# Designing an antibody against a sugar transporter subunit from *Sneathia*

The target is PTS sugar transporter subunit IIA from *Sneathia*, part of a bacterial system that couples sugar uptake to phosphorylation; the sequence shown may be one domain of it.

Target sequence: MYGVIVTAHGSLATGLESALKLVNGEMKNVKYCNFLETYTSEDIKEKIKKAIQELEDYEGIFILTDIMGGTPSNQAVLLSQNEKNIKVLGGVNFSMLYAAANAEGNMEVALKDILEEFKEVIGYFGQEEKSSEQALFSDGI

The binder is an antibody Fv, with one heavy and one light variable domain. Each chain is numbered sequentially as shown.

Starting design: VH: EVQLQESGTELVKPGASVKISCKASGYTFTSSRSHWVKQRPEQGLEWIGYIDMFNFFTKYNEKFKVKATLTADQSSSTAYMQLNSLTSEDSAVYFCKRNFFGPDSYEYWGQGTTLTVSS VL: DIELTQSPSSLSASLGGKVTITCKASQDVEGYLGWYQHKPGKGPRLLIHYASELQPGIPSRFRGSGSGRDYSFSISNLEGGDIATYYCLQYSSPHTFGGGTKLEIK

Folding the sequences together gives this model.
Amino acid sequence: MYGVIVTAHGSLATGLESALKLVNGEMKNVKYCNFLETYTSEDIKEKIKKAIQELEDYEGIFILTDIMGGTPSNQAVLLSQNEKNIKVLGGVNFSMLYAAANAEGNMEVALKDILEEFKEVIGYFGQEEKSSEQALFSDGI
Amino acid sequence: EVQLQESGTELVKPGASVKISCKASGYTFTSSRSHWVKQRPEQGLEWIGYIDMFNFFTKYNEKFKVKATLTADQSSSTAYMQLNSLTSEDSAVYFCKRNFFGPDSYEYWGQGTTLTVSS
Amino acid sequence: DIELTQSPSSLSASLGGKVTITCKASQDVEGYLGWYQHKPGKGPRLLIHYASELQPGIPSRFRGSGSGRDYSFSISNLEGGDIATYYCLQYSSPHTFGGGTKLEIK
Repeated sequence: MYGVIVTAHGSLATGLESALKLVNGEMKNVKYCNFLETYTSEDIKEKIKKAIQELEDYEGIFILTDIMGGTPSNQAVLLSQNEKNIKVLGGVNFSMLYAAANAEGNMEVALKDILEEFKEVIGYFGQEEKSSEQALFSDGI
Repeated sequence: EVQLQESGTELVKPGASVKISCKASGYTFTSSRSHWVKQRPEQGLEWIGYIDMFNFFTKYNEKFKVKATLTADQSSSTAYMQLNSLTSEDSAVYFCKRNFFGPDSYEYWGQGTTLTVSS
Repeated sequence: DIELTQSPSSLSASLGGKVTITCKASQDVEGYLGWYQHKPGKGPRLLIHYASELQPGIPSRFRGSGSGRDYSFSISNLEGGDIATYYCLQYSSPHTFGGGTKLEIK
């Protein structure tokens, strides 16, 4: 079982919490750190640091951030350099949180599975797989 | 209490396909993963793969990627496994296993489905 | 694939006795190892997860230990109800089972 920290701009992190509660119920392994308008980089750093401490008994921690290179992401990366198994991901949505909260097994395998699960659920209705051979074969040529 | 009920014993011919079901009953509102396990007397237990009952993501043992197709019906809490191009090596007992997420994350097993492939 | 070498393949023991089963992994599974009991006509039952964590409702006479590649499982104070086949499972990577150990009680 892995600890999960969601940190993102505004109230996105706690918004994702409300969705996860509907699907999984209360998840003790997940912590949420909003980067609110009034926060400095030090404020969010302290919140993430506290969340890491609260999750110290887990085998490792996935930190899910909204924007790679944003302030929450940069602070998470800096904090991960001094800790045990911590992986920082960007581009969080509900599907990524769901996959990370339920992850198991070896951490590198779990990370790969989280990213595959996240990518597979992206699409649009009416989407279908088409053979690229139709694009390679032209009529009357 | 959660219980898993698998579909009954199947006798099928080589080359055919079969679809095995596993329905969860009892009280649960959390998402889950449905796993499938093959048992042959001399081969022991083999993991086939899982399907996530909420988002339908699947993961397969490479040995079974072509042989098995996992699907689910979330509204009835039923997982399905289709086995294609059956041969005598597919004769086995097939178990479903359900892992529920959330505060009551227990593991449950079905009773097994016996599949016999014979000409 | 991670192979699990489970030993012995069969055991015979007396009521009230103790047995030990080993499971050796082909590579480090980091404690991601479970122990199952399987009786004919029923689905397997998880006894121990994370190498040593006893499942709720399982008697403490069932014990697991080990780390890395080397794991063991024991049953103390054997009862007639312990007649079964026992399997180890690793879930560090794609799941694999040990070959099983058939327990008989005299």

The site poses a mixed chemical problem. A greasy, partly aromatic patch (the target's Val23, Phe94 and Tyr98) lies near a helix rich in acid (Asp113, Glu116, Glu117, Glu120), with polar loops around Asn24, Glu59 and Asn106. A binder has to satisfy all three surfaces at once. The structures and binding effects described here are computed, plausible perhaps, but not measured.

Each design below changes the best one so far, called the reference.

## Heavy R33D/F57Y

What happens if the first heavy loop swaps a positive charge for a negative one, while Phe57 in the second loop gains a hydroxyl? In the reference, heavy Arg33 grazes the target's Asn102, Glu104 and Glu117, and heavy Phe57 lies against Glu116, Glu117 and Glu120.

Predicted binding is far weaker, and the reference stays. The model finds no dependable placement, so there are no new contacts to read. Putting Asp33 near two glutamates probably adds repulsion, but the effect of Tyr57 can't be separated from it.

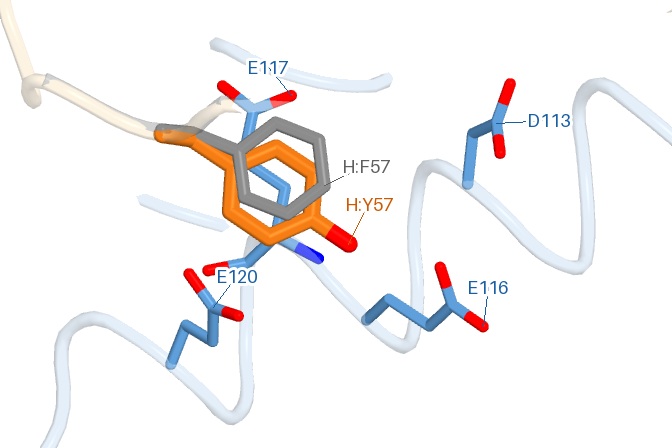
Heavy F57Y beside the target's Asp113, Glu116, Glu117 and Glu120, laid onto the earlier design's pose, with the old side chain gray, the new one orange and the target's residues blue. In every panel, a dashed line is a polar contact in that particular model; the text counts only contacts that most of the models share.

## Light Y91W/S93N

Can larger side chains in the third light loop improve its grip? Light Tyr91 only grazes the target's Gly105 and Asn106, and light Ser93 hardly reaches Val109.

This design is more likely to bind, by the model, and becomes the new reference. Trp91 still only grazes the same two residues, while Asn93 now rests against Val109. Elsewhere, heavy Arg33 forms a salt bridge with Glu104, though light Glu30 loses its hydrogen bond to Asn106. The longer Asn93 may help by covering more of Val109, but the two mutations are not tested apart.

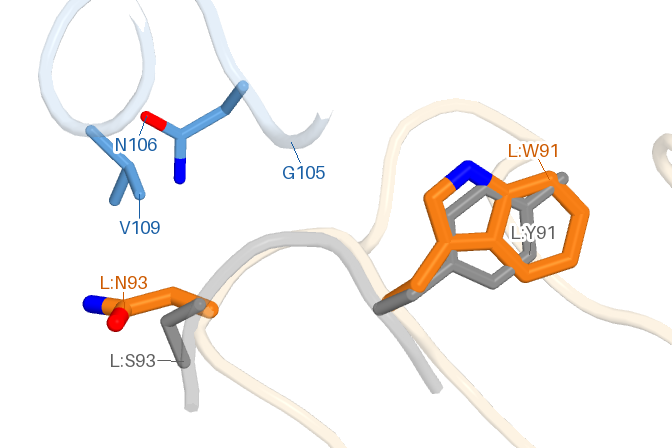
Light Y91W and S93N beside the target's Gly105, Asn106 and Val109.

## Heavy S31V/F57R with light Y50I/N93T

Could a greasier first heavy loop and an arginine facing the acidic helix work alongside two smaller light-chain residues? Heavy Ser31 pairs backbone to backbone with the target's Val23 and touches Tyr98. Heavy Phe57 covers the three glutamates, light Tyr50 hydrogen-bonds to the backbone of Met1, and light Asn93 rests on Val109.

Computed binding goes down by a large margin, so the reference is kept. Arg57 does form a salt bridge with Glu120, but Val31 loses the backbone pairing, and Ile50 and Thr93 make only slight contact. Isoleucine cannot replace tyrosine's hydrogen bond, which may be part of the cost; the four effects remain tangled.

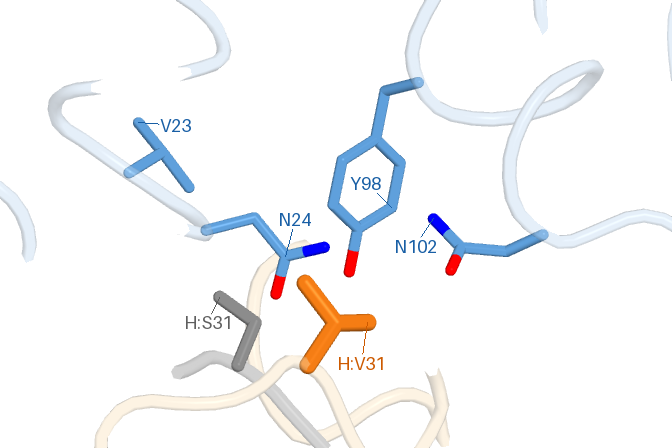
Heavy S31V beside the target's Val23, Asn24, Tyr98 and Asn102.

## Heavy F54N with light Y32R/Y50L/S92W

How much can change at once across the greasy patch and the light-chain loops? Heavy Phe54 sits against the target's Val23, Phe94 and Tyr98. Light Tyr32 hydrogen-bonds to Tyr2 and Glu59, light Tyr50 reaches the backbone of Met1, and light Ser92 hydrogen-bonds to Asn106.

The design is computed to be strongly unfavorable and is dropped. No trustworthy arrangement emerges, so the contacts cannot explain why. Placing polar asparagine against a greasy patch is one plausible problem among four changes.

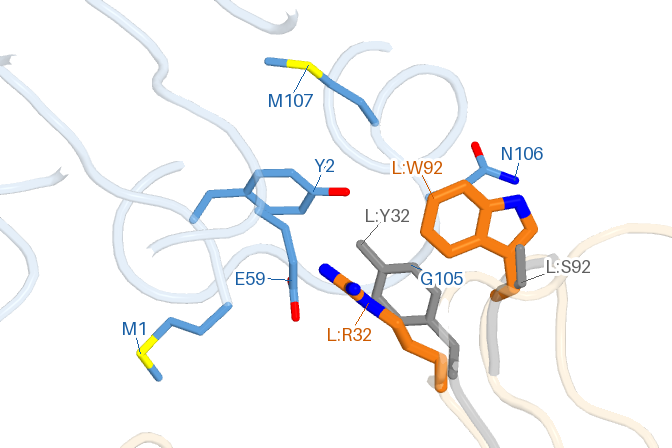
Light Y32R and S92W beside the target's Met1, Tyr2, Glu59, Gly105, Asn106 and Met107, laid onto the earlier design's pose.

## Heavy S31D/G102I

Does the heavy chain tolerate a charge in its first loop and a branched side chain in its third? Heavy Ser31 pairs with the backbone of the target's Val23 and lies on Tyr98, while heavy Gly102 lightly meets Asn24, Glu26 and Met27.

By the model, this design is far less likely to bind, and the reference holds. Asp31 merely brushes Val23 and Tyr98, and Ile102 keeps only a faint touch on Asn24. Heavy Thr30 and Phe101 also come away from Asn24. The added charge, the added bulk or both may disturb the fit.

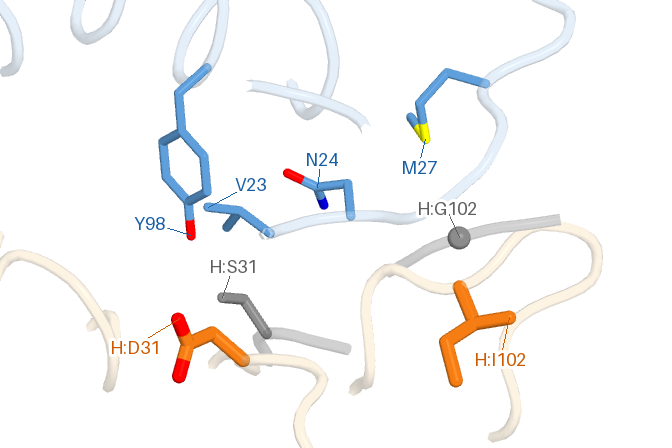
Heavy S31D and G102I beside the target's Val23, Asn24, Met27 and Tyr98.

## Heavy F54I

Does the greasy patch need an aromatic ring, or will another hydrophobic side chain do? This mutation stands alone, replacing the Phe54 that rests on the target's Val23, Phe94 and Tyr98.

Predicted binding is essentially unchanged, so the reference stays in place. Ile54 keeps Val23 and Tyr98 but gives up Phe94. Several heavy-chain contacts around Asn24 and Asn102 fade, while light Glu30 regains a hydrogen bond to Asn106. Isoleucine is also hydrophobic, which probably explains why the swap costs so little.

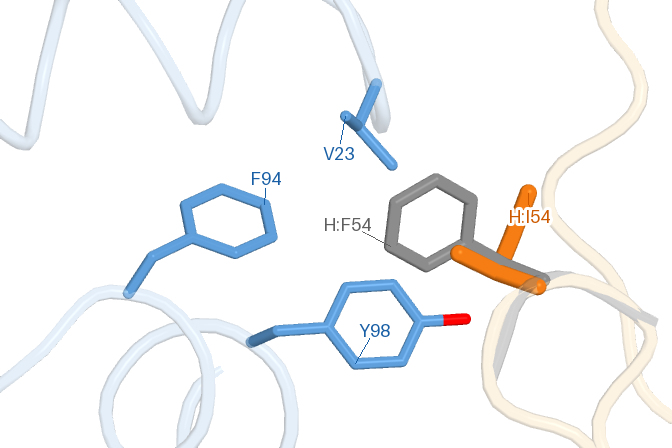
Heavy F54I beside the target's Val23, Phe94 and Tyr98.

## Heavy T30Q/F54Q/K59Y with light Y32H

What if three heavy positions and one light position change together? Heavy Thr30 touches the target's Asn24, Phe54 covers the greasy patch, and Lys59 forms a salt bridge with Asp113. Light Tyr32 hydrogen-bonds to Tyr2 and Glu59.

Predicted binding is weaker, and the design is not carried forward. The whole pose shifts. Gln54 stays on Val23 and Tyr98 and His32 keeps Glu59, but Gln30 has only light contact and Tyr59 scarcely meets Asp113. Tyrosine lacks lysine's positive charge, so the lost salt bridge may contribute, though four mutations share the result.

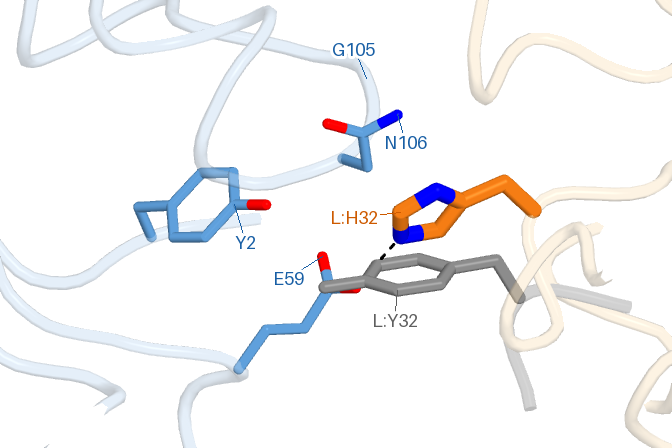
Light Y32H, from the four-mutation design, beside the target's Tyr2, Glu59, Gly105 and Asn106.

## Light Y32H

What does that histidine do by itself? The reference still has light Tyr32, with hydrogen bonds to the target's Tyr2 and Glu59 and contact along Glu59, Gly105 and Asn106.

Computed binding goes up, and His32 joins the reference. It loses the bond to Tyr2 and the contact with Gly105, but keeps its hydrogen bond to Glu59, and light Tyr50 now bonds to Glu59 too. A smaller polar ring seems to suit this spot. The result also implies that the previous design's weakness comes from its heavy-chain mutations or from how the four combine.

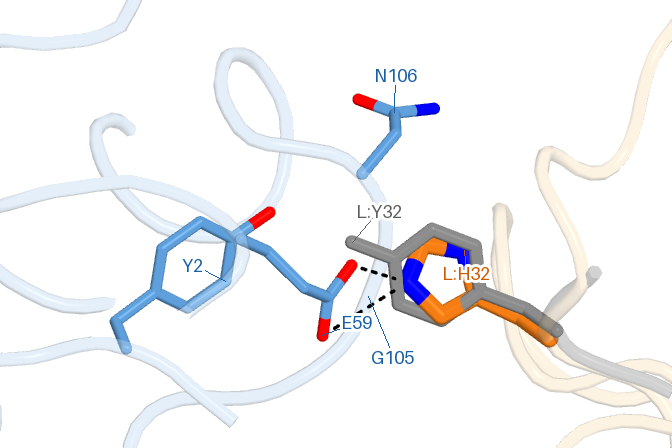
Light Y32H, as a single mutation, beside the target's Tyr2, Glu59, Gly105 and Asn106.

## Heavy F57L with light S92G

Can the acidic helix accept a smaller greasy residue while the third light loop loses a side chain? Heavy Phe57 spans the target's Glu116, Glu117 and Glu120; light Ser92 hydrogen-bonds to Asn106 through both backbone and side chain.

Predicted binding is much weaker, and the reference does not move. The pose shifts, Leu57 touches only Glu117, and Gly92 has no lasting contact. Leucine is smaller than phenylalanine and glycine has no side chain to bond with, so both changes could plausibly hurt.

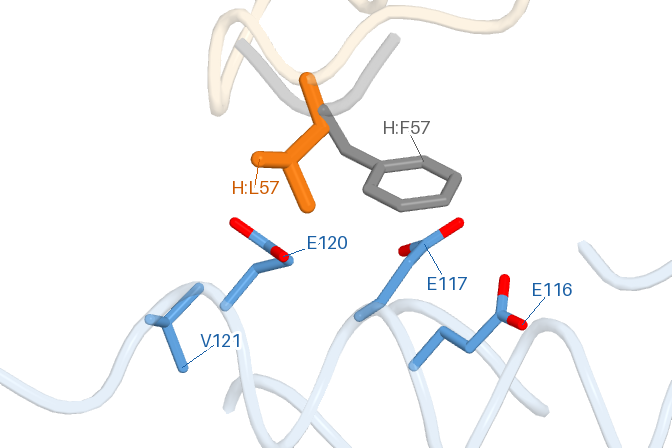
Heavy F57L beside the target's Glu116, Glu117, Glu120 and Val121.

## Heavy S31D/F54W

Does Asp31 fare differently when tryptophan faces the greasy patch? Heavy Ser31 pairs with the backbone of the target's Val23 and hydrogen-bonds to Asn24 and Tyr98. Heavy Phe54 touches Val23, Phe94 and Tyr98.

The model computes this pair to be highly unfavorable, and the reference survives. Asp31 keeps the bond to Tyr98 but loses the others, and Trp54 no longer meets Val23. Heavy Asp52 also lets go of Tyr98. Tryptophan's extra bulk may upset the fit, but Asp31 is an equally open suspect.

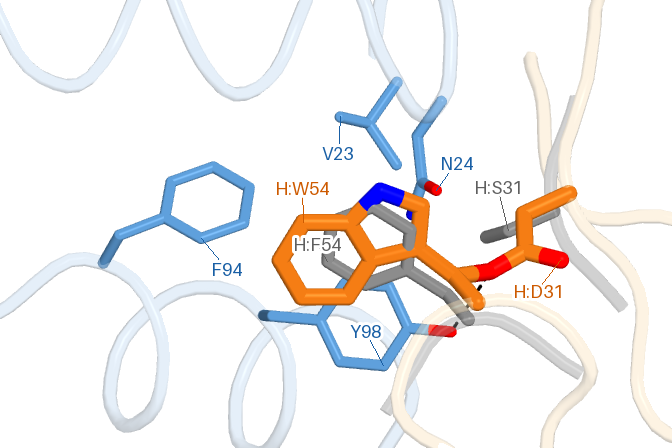
Heavy S31D and F54W beside the target's Val23, Asn24, Phe94 and Tyr98.

## Heavy T30L/N55T

Is there room for variation at the edges of the first two heavy loops? Heavy Thr30 rests on the target's Asn24, while heavy Asn55 hydrogen-bonds to Glu117 and touches Val121.

Computed binding barely differs, so the reference remains. Leu30 turns to Ile141, and Thr55 keeps its hydrogen bond to Glu117 while gaining contact with Tyr98. Threonine is still polar, which probably helps preserve that bond.

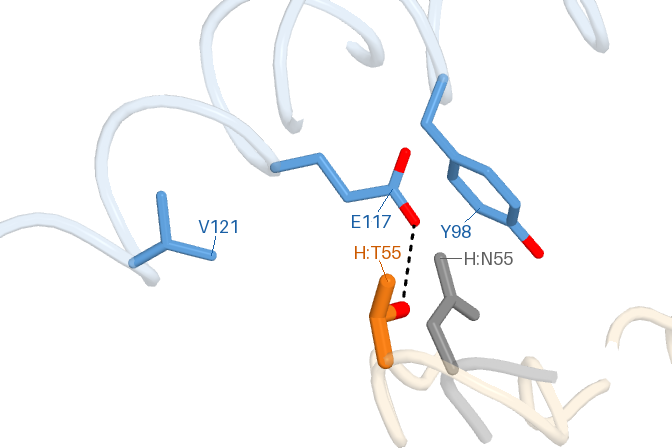
Heavy N55T beside the target's Tyr98, Glu117 and Val121.

## Heavy F29Y/T30M/S31G with light H95Y

What if the first heavy loop is rebuilt at three neighboring positions, with a tyrosine added to the third light loop? Heavy Phe29 just grazes the target's Val23, Thr30 touches Asn24, and Ser31 pairs with Val23 and bonds to Asn24 and Tyr98. Light His95 hydrogen-bonds to Glu104.

Predicted binding is stronger, and this design becomes the reference. Tyr29 now covers Val23, Asn24 and Gly25. Met30 takes over the backbone pairing with Val23, and Gly31 keeps a backbone hydrogen bond to Asn24. Tyr95 retains its bond to Glu104 and adds contact there, while heavy Asp104 gains a salt bridge with Lys28. Larger side chains at 29, 30 and 95 likely help by covering more surface, but the four mutations share the credit.

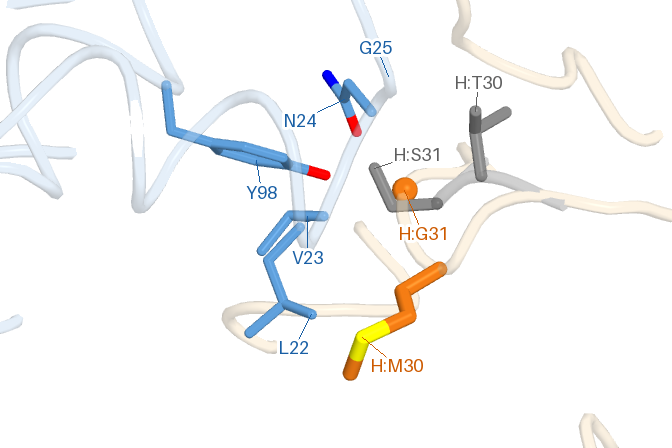
Heavy T30M and S31G beside the target's Leu22, Val23, Asn24, Gly25 and Tyr98.

## Heavy K59H with light W91Y/S92K/N93I

Can the third light loop be recast while heavy Lys59 becomes histidine? Lys59 holds the salt bridge to the target's Asp113. Light Trp91 skims Glu104 and Gly105, Ser92 hydrogen-bonds to Asn106, and Asn93 rests on Val109.

This design is far less likely to bind, by the model, and is set aside. His59 makes only slight contact with Asp113, Tyr91 and Ile93 find no stable partner, and Lys92 touches Asn106 without the hydrogen bonds. Losing so many polar links is a plausible cause, with no single mutation to blame.

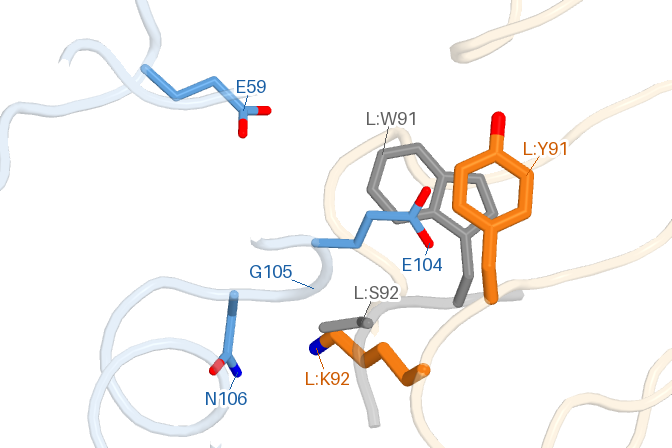
Light W91Y and S92K beside the target's Glu59, Glu104, Gly105 and Asn106.

## Heavy M30L/D52L with light W91K/S92W

Heavy Asp52 hydrogen-bonds to the target's Tyr98 but sits near the like-charged Glu117, so does removing its charge help? Here Met30, which pairs with Val23, also changes, as do light Trp91, near Glu104 and Gly105, and Ser92, bonded to Asn106.

Predicted binding drops sharply, and the reference is retained. Leu52 still touches Tyr98 but cannot hydrogen-bond to it, a likely part of the loss. Leu30 and Trp92 keep their backbone pairings, Lys91 still only skims its neighbors, and the salt bridge from heavy Asp104 to Lys28 disappears.

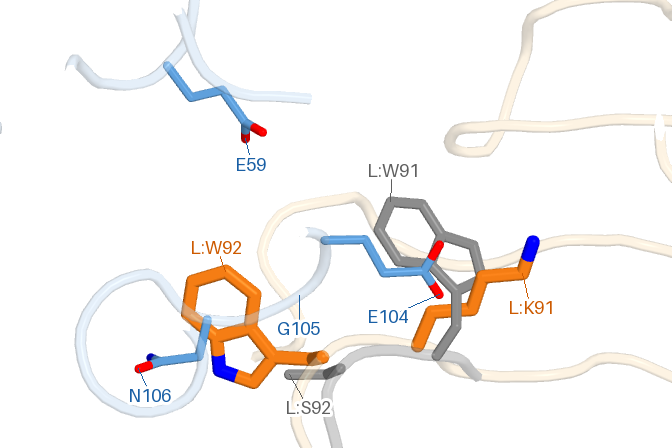
Light W91K and S92W beside the target's Glu59, Glu104, Gly105 and Asn106.

## Heavy Y29K/D52L/F54H/K59W

How does the heavy chain cope with four replacements in its first two loops? Tyr29 covers the target's Val23, Asn24 and Gly25, Asp52 bonds to Tyr98, Phe54 fills the greasy patch, and Lys59 bridges to Asp113.

The combination is computed to be very unfavorable, leaving the reference as it was. The model cannot settle on a reliable pose, so no new contacts explain the result. Losing lysine's charge opposite Asp113 is one reasonable suspect among the four.

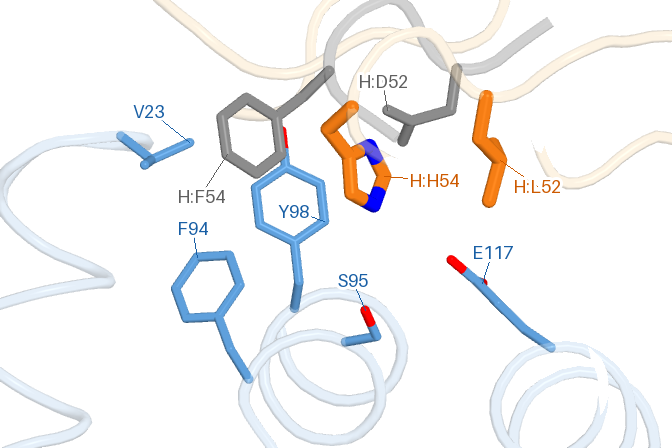
Heavy D52L and F54H beside the target's Val23, Phe94, Ser95, Tyr98 and Glu117.

## Light S92Y

Can light position 92 carry a large aromatic side chain when nothing else changes? Ser92 pairs backbone to backbone with the target's Asn106 and adds a side-chain hydrogen bond.

Predicted binding stays about level, and the reference is kept. Tyr92 loses the side-chain bond but preserves the backbone pairing and lies against Asn106. That added contact may offset the lost bond.

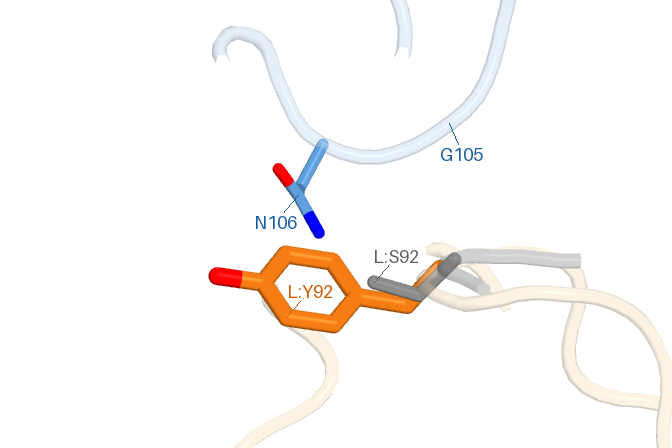
Light S92Y beside the target's Gly105 and Asn106.

## The final design

The best design is the one that gained heavy F29Y/T30M/S31G and light H95Y, on top of light Y91W/S93N and Y32H. Its predicted binding is far stronger than that of the starting design.

Final design: VH: EVQLQESGTELVKPGASVKISCKASGYTYMGSRSHWVKQRPEQGLEWIGYIDMFNFFTKYNEKFKVKATLTADQSSSTAYMQLNSLTSEDSAVYFCKRNFFGPDSYEYWGQGTTLTVSS VL: DIELTQSPSSLSASLGGKVTITCKASQDVEGHLGWYQHKPGKGPRLLIHYASELQPGIPSRFRGSGSGRDYSFSISNLEGGDIATYYCLQWSNPYTFGGGTKLEIK

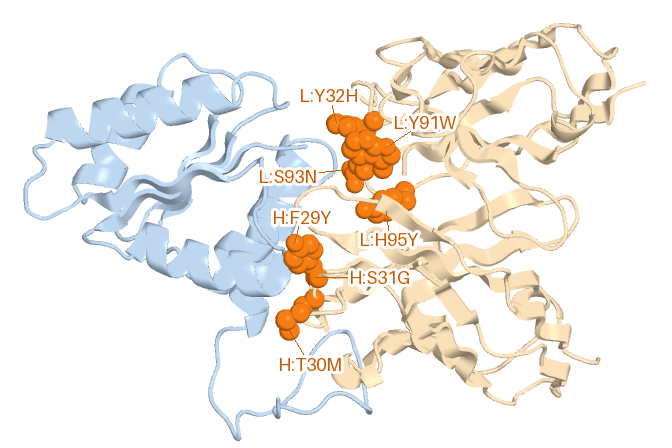
The whole final complex, with the target pale blue, the binder pale orange and the side chains that differ from the start shown as orange spheres.

## What this target wants from a binder

The predictions favor a hydrophobic residue at heavy 54, against the target's Val23 and Tyr98. Phenylalanine and isoleucine perform alike there, while designs with Asn, Gln, His or Trp all fare worse, always with other mutations present. Heavy 57 appears to want phenylalanine's broad cover over the acidic helix: Tyr, Arg and Leu each appear only in much weaker designs, though never alone.

Charge needs care. Heavy Lys59 answers Asp113, and every design that replaces it is predicted to be weaker. Heavy Arg33 suits the acidic surroundings of Glu104, and the one design with aspartate there fails badly by the model. Heavy Asp52 looks worth keeping for its bond to Tyr98 despite nearby Glu117. Each of these lessons comes from combined mutations, so each is a lean rather than a proof.

In the first heavy loop, the best design uses Tyr29, Met30 and Gly31 to cover Val23 and Asn24 while keeping hydrogen bonds to their backbone or side chains. Aspartate at 31 is best avoided on present evidence, as both designs carrying it do much worse.

On the light chain, a histidine at 32 beside Glu59 has the clearest support, since it helps on its own. Tyr50 reaches Met1 and Glu59, and Tyr95 adds contact at Glu104. Position 92 should preserve the backbone pairing with Asn106; serine and tyrosine both serve. Asn93 suits Val109 better than threonine or isoleucine appear to, again judging from mixed designs. Above all, the predictions favor few changes at a time around these anchors.